# Designing a nanobody against a GPW/gp25 family protein

The target is a GPW/gp25 family protein from Piscirickettsiaceae.

Target sequence: MNRTTGKVLSGIDHLRQRIADVLTTPMGTRVMRRDYGSRVFELIDNPMNERFKVEITMAVYEAFKSPVNGLYDLTLISVSVTANTSGQSFIDIEGKYVPTGEMLKLEQIAL

Starting nanobody, numbered sequentially along the chain: QVQLQESGGGLVQPGGSLRLSCAASGDTFSIFLMGWYRQAPGHQRELVAVKISDGVTLYTESVKGRFTISRDNARKMVYLQMNSLKPEDTAVYYCNALTEEYRGYLREENLYWGQGTQVTVSS

Backbone model:
């Protein structure tokens, strides 16, 4: 009935949370996992311009490629970077969920 | 050293399509990112699209849904498929590349640039 569906939804919800944790964790802040995280937070004070968007995309790509982050269950396809009127930055991620082959949009991940 | 050569530009009517190609030669195994920028007369060069390795893409907002960047890593090529072209897309299109040596330091002087190919969208 719905228990398998609940496990699939929990898996995708858990993936979104793991991605957000990686992207919002500065590298070198965890004692036992110093390579865990991303360098996205090094970039967030920069002006929202084309260079910033490319640099964020590079940082997200690097975070997905780092084995210590454990993000193997999504194949990253695209990144979009936006900001609201108060200057808070968001990213949208598109990728292929490896366990099911499903295309996913993970929208408005707050930086 | 990396050398880049663009091709595929031309004159096309609004609503038409073009496919740009860029061939990389030289020390190409170290290429991390390839992309396309464009420059209209009297304007600054602007981002169109980038593709990192064989994976992630980024598009400027004005071309999303109309342009597609792709790479052929075996042939050391990057392509830009441009559909639904508008007069505002008229520009010289430049291919660029960033090597692994500079992947943390995205600056214009760290990019390799092609010579450019003209795209003209005119009724």
């Amino acid at each position: 009935m719905n228990r398998t569906t609940g496990k699939v939804l929990s898996g995708i919800d858990h993936l979104r949370q793991r991605i957000a944790d990686v992207l919002t964790t500065p590298m070198g802040t965890r004692v036992m996992r110093r390579d865990y995280g991303s360098r996205v937070f090094e970039l967030i004070d920069n002006p929202m311009n084309e260079r910033f968007k490319v640099e964020i995309t590079m940082a997200v790509y690097e975070a997905f490629k780092s084995p210590v982050n454990g993000l193997y269950d999504l194949t990253l396809i695209s990144v979009s970077v936006t900001a609201n009127t108060s200057g808070q930055s968001f990213i949208d991620i598109e990728g292929k969920y490896v366990p099911t082959g499903e295309m996913l949009k993970l929208e408005q991940i707050a930086l | 050293q990396v050398q880049l050569q663009e091709s595929g530009g031309g004159l096309v009517q609004p609503g038409g399509s073009l496919r740009l190609s860029c061939a990389a030669s030289g020390d190409t195994f170290s290429i991390f990112l390839m992309g396309w920028y464009r420059q209209a007369p009297g304007h600054q060069r602007e981002l169109v699209a980038v593709k990192i390795s064989d994976g992630v893409t980024l598009y400027t907002e004005s071309v999303k849904g109309r342009f597609t960047i792709s790479r052929d890593n075996a042939r050391k090529m990057v392509y830009l498929q441009m559909n639904s072209l508008k007069p505002e897309d008229t520009a010289v299109y430049y291919c660029n590349a960033l090597t692994e040596e500079y992947r943390g330091y995205l600056r214009e002087e760290n990019l390799y640039w092609g010579q450019g190919t003209q795209v003209t969208v005119s009724s």

Every structure here, and every gain, loss or lack of change in binding, is computed rather than measured.

## Trial 1

Q: How do the binder swaps G55Q and L58R affect binding?

A: Predicted binding suffers greatly relative to the parent (the best design so far), and no reliable pose emerges. In the parent's CDR2, G55 grazes target I77, while L58 packs against target K53, V54 and T57. Arginine may sit poorly beside that lysine and valine, though either swap could be responsible.

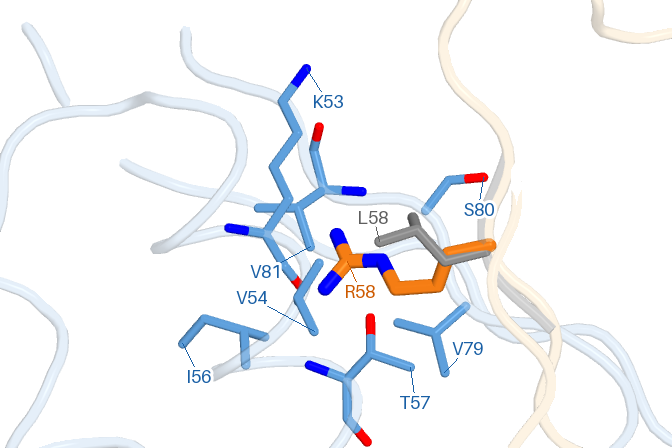
L58R laid onto the parent's pose near target K53, V54 and T57, with the old side chain gray, the new one orange and target residues blue. In every panel, a dashed line is a polar contact in that particular model; the text follows the consensus of the predictions, so the two can differ.

## Trial 2

Q: Does the F32V, G104W variant outperform the parent?

A: No, it is predicted to underperform. In CDR3, W104 packs against target R39 and E62, where glycine only brushed R39. But in CDR1, V32 merely skims target M58, whereas phenylalanine covered both M58 and Y61. Binder L98 also leaves M58. The lost hydrophobic packing plausibly outweighs the gain.

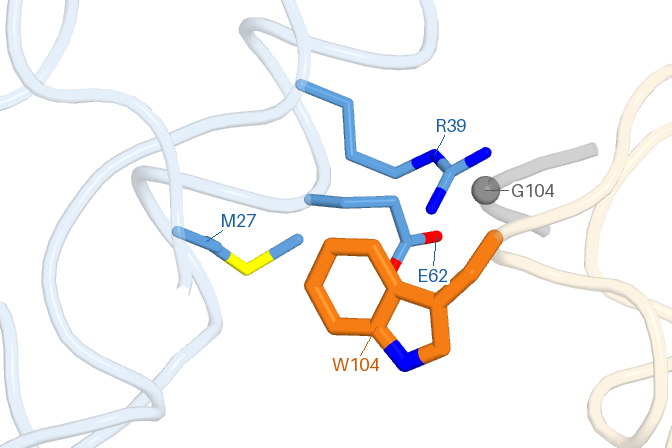
G104W near target R39 and E62, with the parent laid onto the new pose.

## Trial 3

Q: Is the G55T, L106P variant worth pursuing?

A: No, it is predicted to bind far worse, and its placement is uncertain. The parent's CDR3 residue L106 lies against target R51, V54, E55 and M58, with a backbone hydrogen bond to R51. Proline shortens that reach and constrains the backbone, while threonine may separately restrict CDR2.

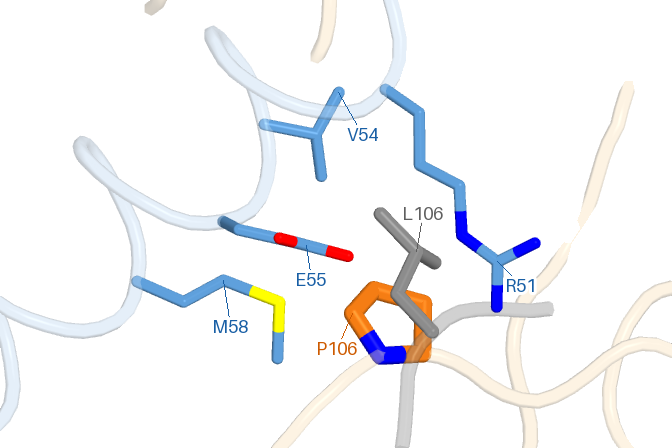
L106P beside target R51, V54, E55 and M58.

## Trial 4

Q: Does the V56S, L106E variant gain or lose affinity?

A: It loses much of its predicted affinity and finds no dependable pose. Binder V56, in CDR2, normally nestles between target Y61 on a helix and L76, S78 and V79 on a strand. Both swaps make hydrophobic contacts polar, and E106 could also repel target E55.

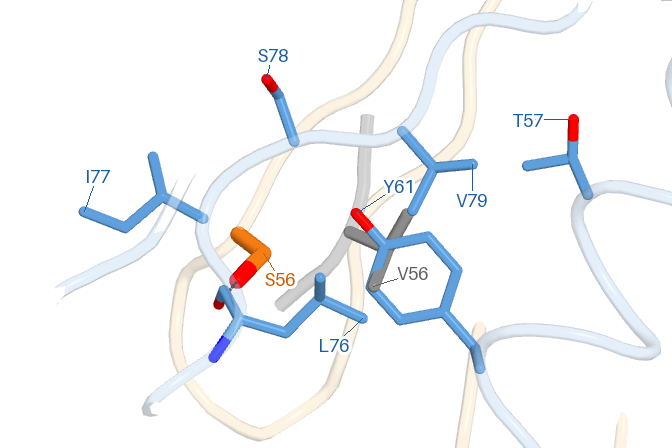
V56S among target Y61, L76, S78 and V79.

## Trial 5

Q: What effect do V56L, L58Q and R103H have?

A: The predicted effect is strongly unfavourable, leaving the docking unresolved. The parent's R103, in CDR3, only grazes target R39, M58 and E62, whereas V56 and L58 are well packed. Changing the shape of one and the polarity of the other seems the likelier problem.

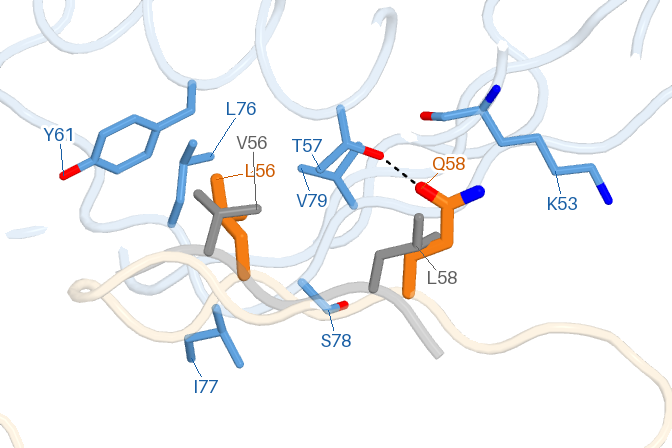
V56L and L58Q near target K53, T57, Y61 and V79.

## Trial 6

Q: Does the F32Y, G55S variant outperform the parent?

A: Yes, it is predicted to bind better and becomes the parent. Y32 keeps the ring's packing on target M58 and Y61, and adds packing and a hydrogen bond to E62. Tyrosine suits a hydrophobic patch with an acidic edge. S55 now rests on target Y61, and binder V56 reaches target T57, so the credit cannot be divided.

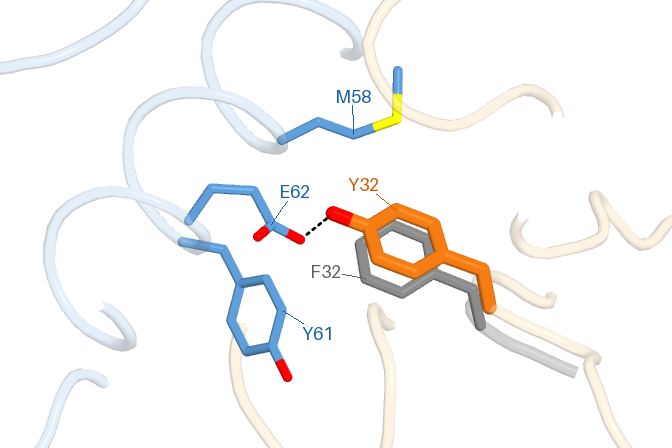
F32Y beside target M58, Y61 and E62.

## Trial 7

Q: Is the Y32F, L58R variant worth pursuing?

A: No, modelled binding is far worse, with no trustworthy pose. F32 lacks the hydroxyl that bonds to target E62, but the starting design docked without it. Suspicion therefore falls on R58, which again brings positive charge to leucine's place beside target K53 and V54.

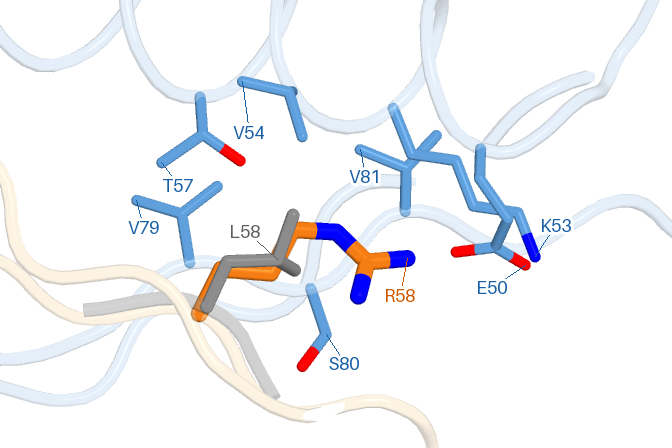
L58R near target K53, V54 and T57.

## Trial 8

Q: Does the I52W, L106K variant gain or lose affinity?

A: Predicted affinity drops sharply, and no clear binding mode remains. Binder I52, in CDR2, fits against target T57, M58 and Y61, where tryptophan may be too bulky. Lysine replaces L106's hydrophobic packing on target V54 with a charge near R51.

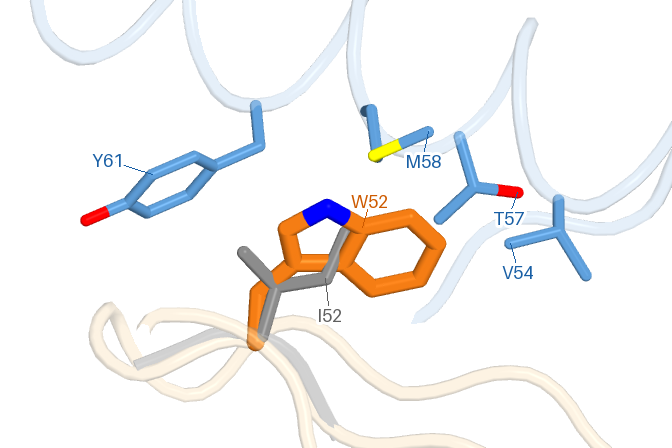
I52W laid onto the parent's pose near target T57, M58 and Y61.

## Trial 9

Q: How do Y32K, I52F and G104F affect binding?

A: Binding is predicted to suffer badly, and the pose is unreliable. Lysine removes the ring lying on target M58 and Y61, while F52 may crowd that same patch. F104 adds bulk where glycine lightly touched target R39, L43, E55 and M58. Their effects cannot be separated here.

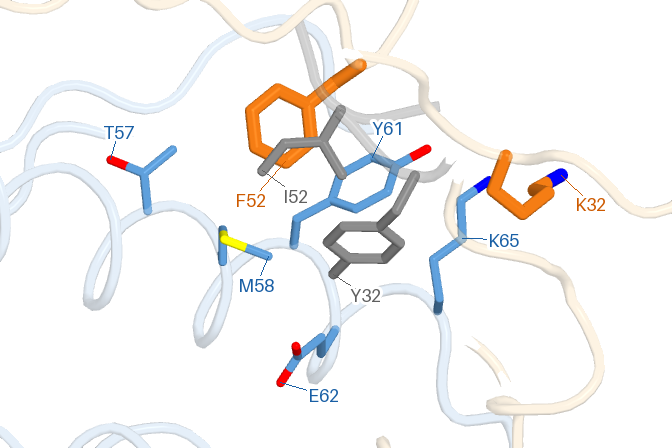
I52F and Y32K near target M58, Y61 and E62.

## Trial 10

Q: Does the I52N, S55N, Y105I variant outperform the parent?

A: No, it is predicted to fall far short, without a credible pose. Binder I52 and S55 both pack on target Y61, and asparagine at 52 is probably too polar for that surface. In CDR3, isoleucine cannot reproduce Y105's hydrogen bond to target E42.

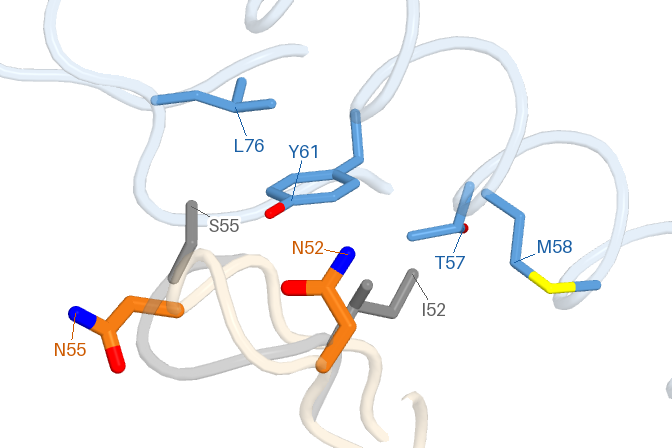
I52N and S55N laid onto the parent's pose near target T57, M58 and Y61.

## Trial 11

Q: Is the S55G, G104F variant worth pursuing?

A: Yes, predicted binding improves, and both swaps enter the parent. G55 gives up packing on target Y61 and only brushes L76 and I77. F104 packs on target R39, as aromatic rings often do with arginine, and binder R103 gains a salt bridge to target E62. These CDR3 contacts probably explain the gain, and suggest F104 was not the main problem in trial 9.

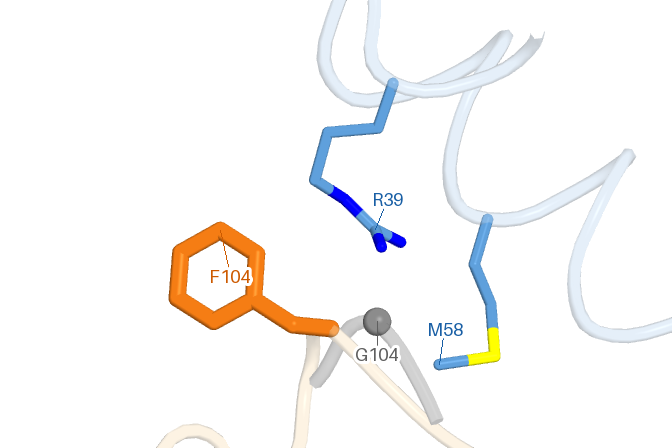
G104F near target R39 and M58.

## Trial 12

Q: Does the G55R, L58Y variant gain or lose affinity?

A: It loses predicted affinity. R55 only skims target residues 75 to 77. Y58 keeps target K53 and V54 but trades T57 for packing and a hydrogen bond with E50. Binder T60 also bonds to E50, and Y105 meets target E55. However, framework L47 loses its backbone bond and packing with E50, so the new contacts may largely replace old ones.

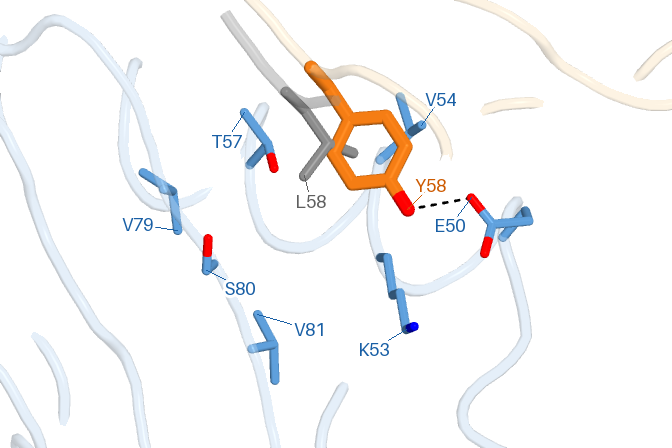
L58Y beside target E50, K53 and V54.

## Trial 13

Q: What effect do Y32I, L33F and Y105K have?

A: They are strongly unfavourable in the prediction, which yields no settled pose. The swaps remove Y32's ring and bond to target E62, enlarge CDR1's L33 where it meets target M58, and remove the tyrosine that bonds to target E42 and packs on L43. Any of these could matter.

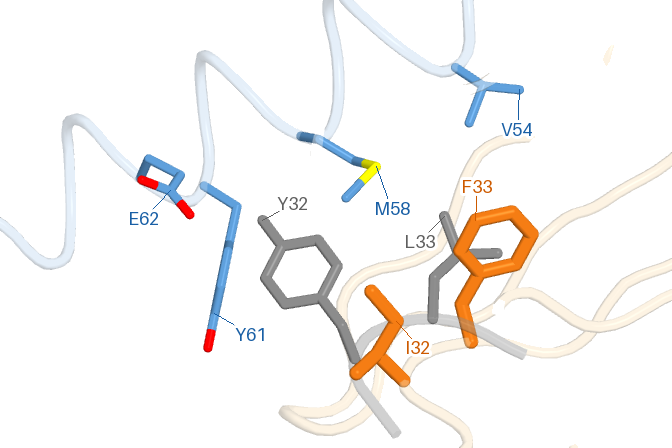
Y32I and L33F near target M58, Y61 and E62.

## Trial 14

Q: Does the S53I, L106Q variant outperform the parent?

A: No, its predicted binding is far weaker. In CDR2, I53 grazes target Y61 just as serine did. Q106 makes no lasting contact, surrendering leucine's packing on target R51, V54 and E55 and its backbone bonds to R51 and E55. That loss probably dominates, although binder V56 also loses some packing and binder D54 gains a salt bridge to target K65.

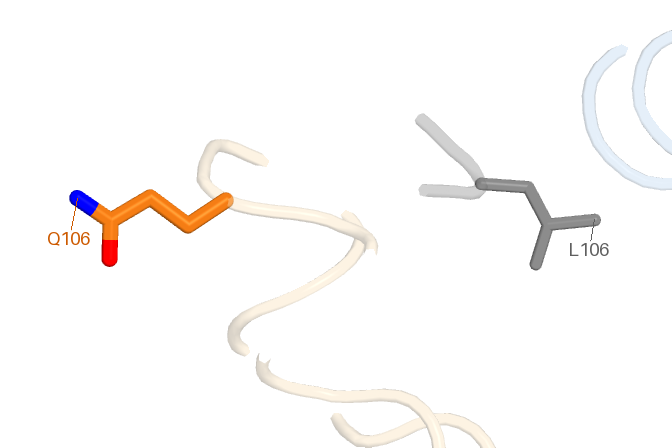
L106Q, with the parent laid onto the new pose and no target residue close enough to draw.

## Trial 15

Q: Is the V56I, Y105F variant worth pursuing?

A: No, it is expected to bind worse. I56 touches the same target residues as valine, and binder L58 gains target V79. F105, however, loses tyrosine's hydrogen bond to target E42 and its packing on L43. The missing hydroxyl is the likelier cause.

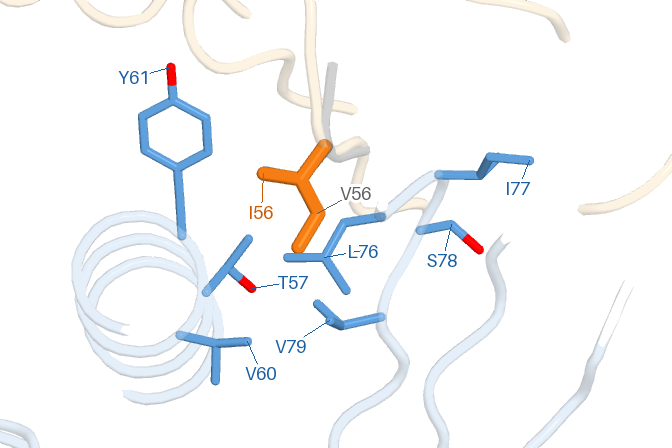
V56I among target T57, Y61, L76 and V79.

## Trial 16

Q: Does the V56P, T57S, E108D variant gain or lose affinity?

A: It gains predicted affinity and becomes the parent. P56 preserves valine's packing and may stiffen CDR2. Binder S57 keeps the backbone pairing with target I77 and V79, though threonine's extra bond to I77 disappears. In CDR3, D108 forms a salt bridge with target R51, where glutamate had no stable partner. That bridge may help, but no swap is tested alone.

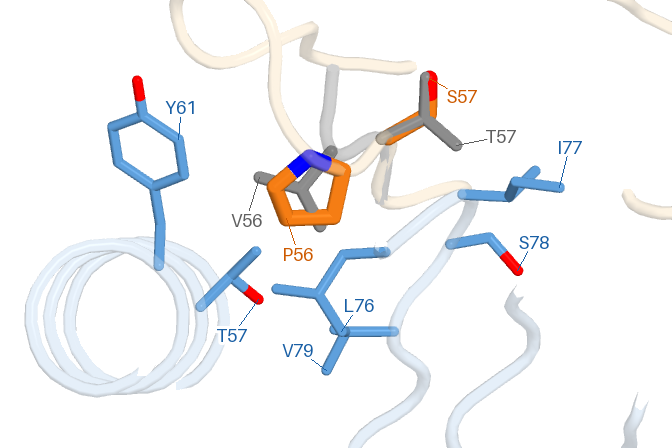
V56P and T57S beside target Y61, I77 and V79.

## Trial 17

Q: How do Y32V and I52H affect binding?

A: Predicted binding suffers heavily, and the binder cannot be placed reliably. Both parent residues cover target M58 and Y61. Valine probably reaches too little of this patch and cannot bond to target E62, while histidine is more polar and differently shaped than isoleucine.

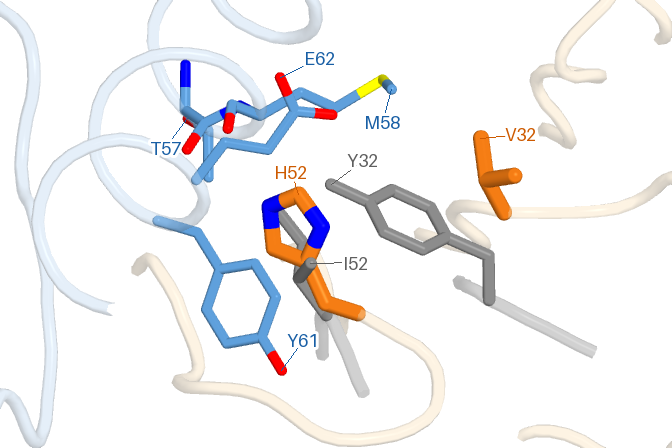
I52H and Y32V near target M58, Y61 and E62.

## Trial 18

Q: Does the D54E, L58Q variant outperform the parent?

A: No, it underperforms in the prediction. In CDR2, E54 loses aspartate's hydrogen bond to target Y61. Q58 still packs on target K53 and V54 and adds packing and a hydrogen bond to T57, which binder P56 stops touching. The new bond seemingly fails to offset the losses.

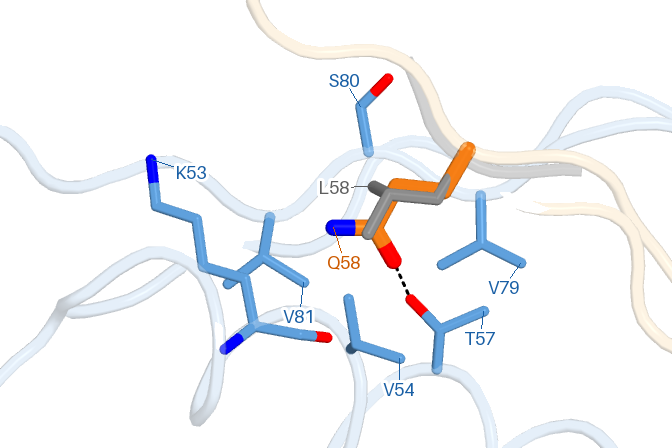
L58Q beside target K53, V54 and T57.

## The best design

The trial 16 design is the best overall, with a confidently modelled interface and far better predicted binding than the start. It carries F32Y, V56P, T57S, G104F and E108D.

Final sequence: QVQLQESGGGLVQPGGSLRLSCAASGDTFSIYLMGWYRQAPGHQRELVAVKISDGPSLYTESVKGRFTISRDNARKMVYLQMNSLKPEDTAVYYCNALTEEYRFYLRDENLYWGQGTQVTVSS

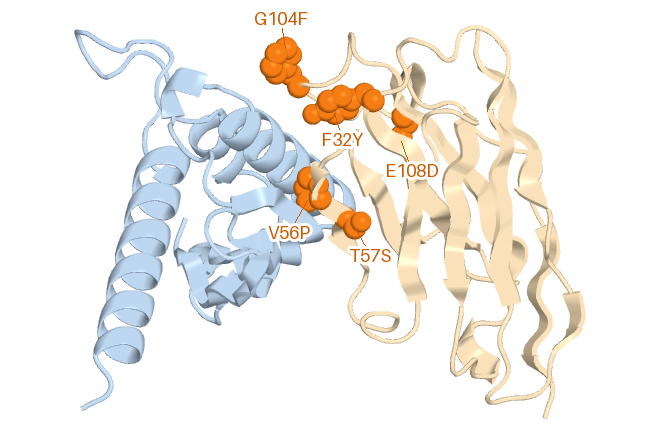
The final complex, with the target pale blue, the binder pale orange and side chains that differ from the start as orange spheres.

## What this target wants

The predictions favor hydrophobic coverage of the target's helical V54, T57, M58 and Y61. Binder Y32, L33, I52, L58 and L106 supply it, supported by framework L47. Binder position 56 suits a compact nonpolar residue, proline or valine, while the backbone at 57 pairs with the target strand at I77 and V79.

Around this core, they favor tyrosines at binder 32 and 105 for hydrogen bonds to target E62 and E42, and binder D54 for a bond to target Y61. Binder F104 lies on target R39, while binder R103 and D108 form salt bridges with target E62 and R51.

They disfavor losing the ring at binder 32, replacing I52, L58 or L106, and going beyond glycine or serine at 55. Because swaps always come in groups, these preferences are inferences, best supported where several trials agree.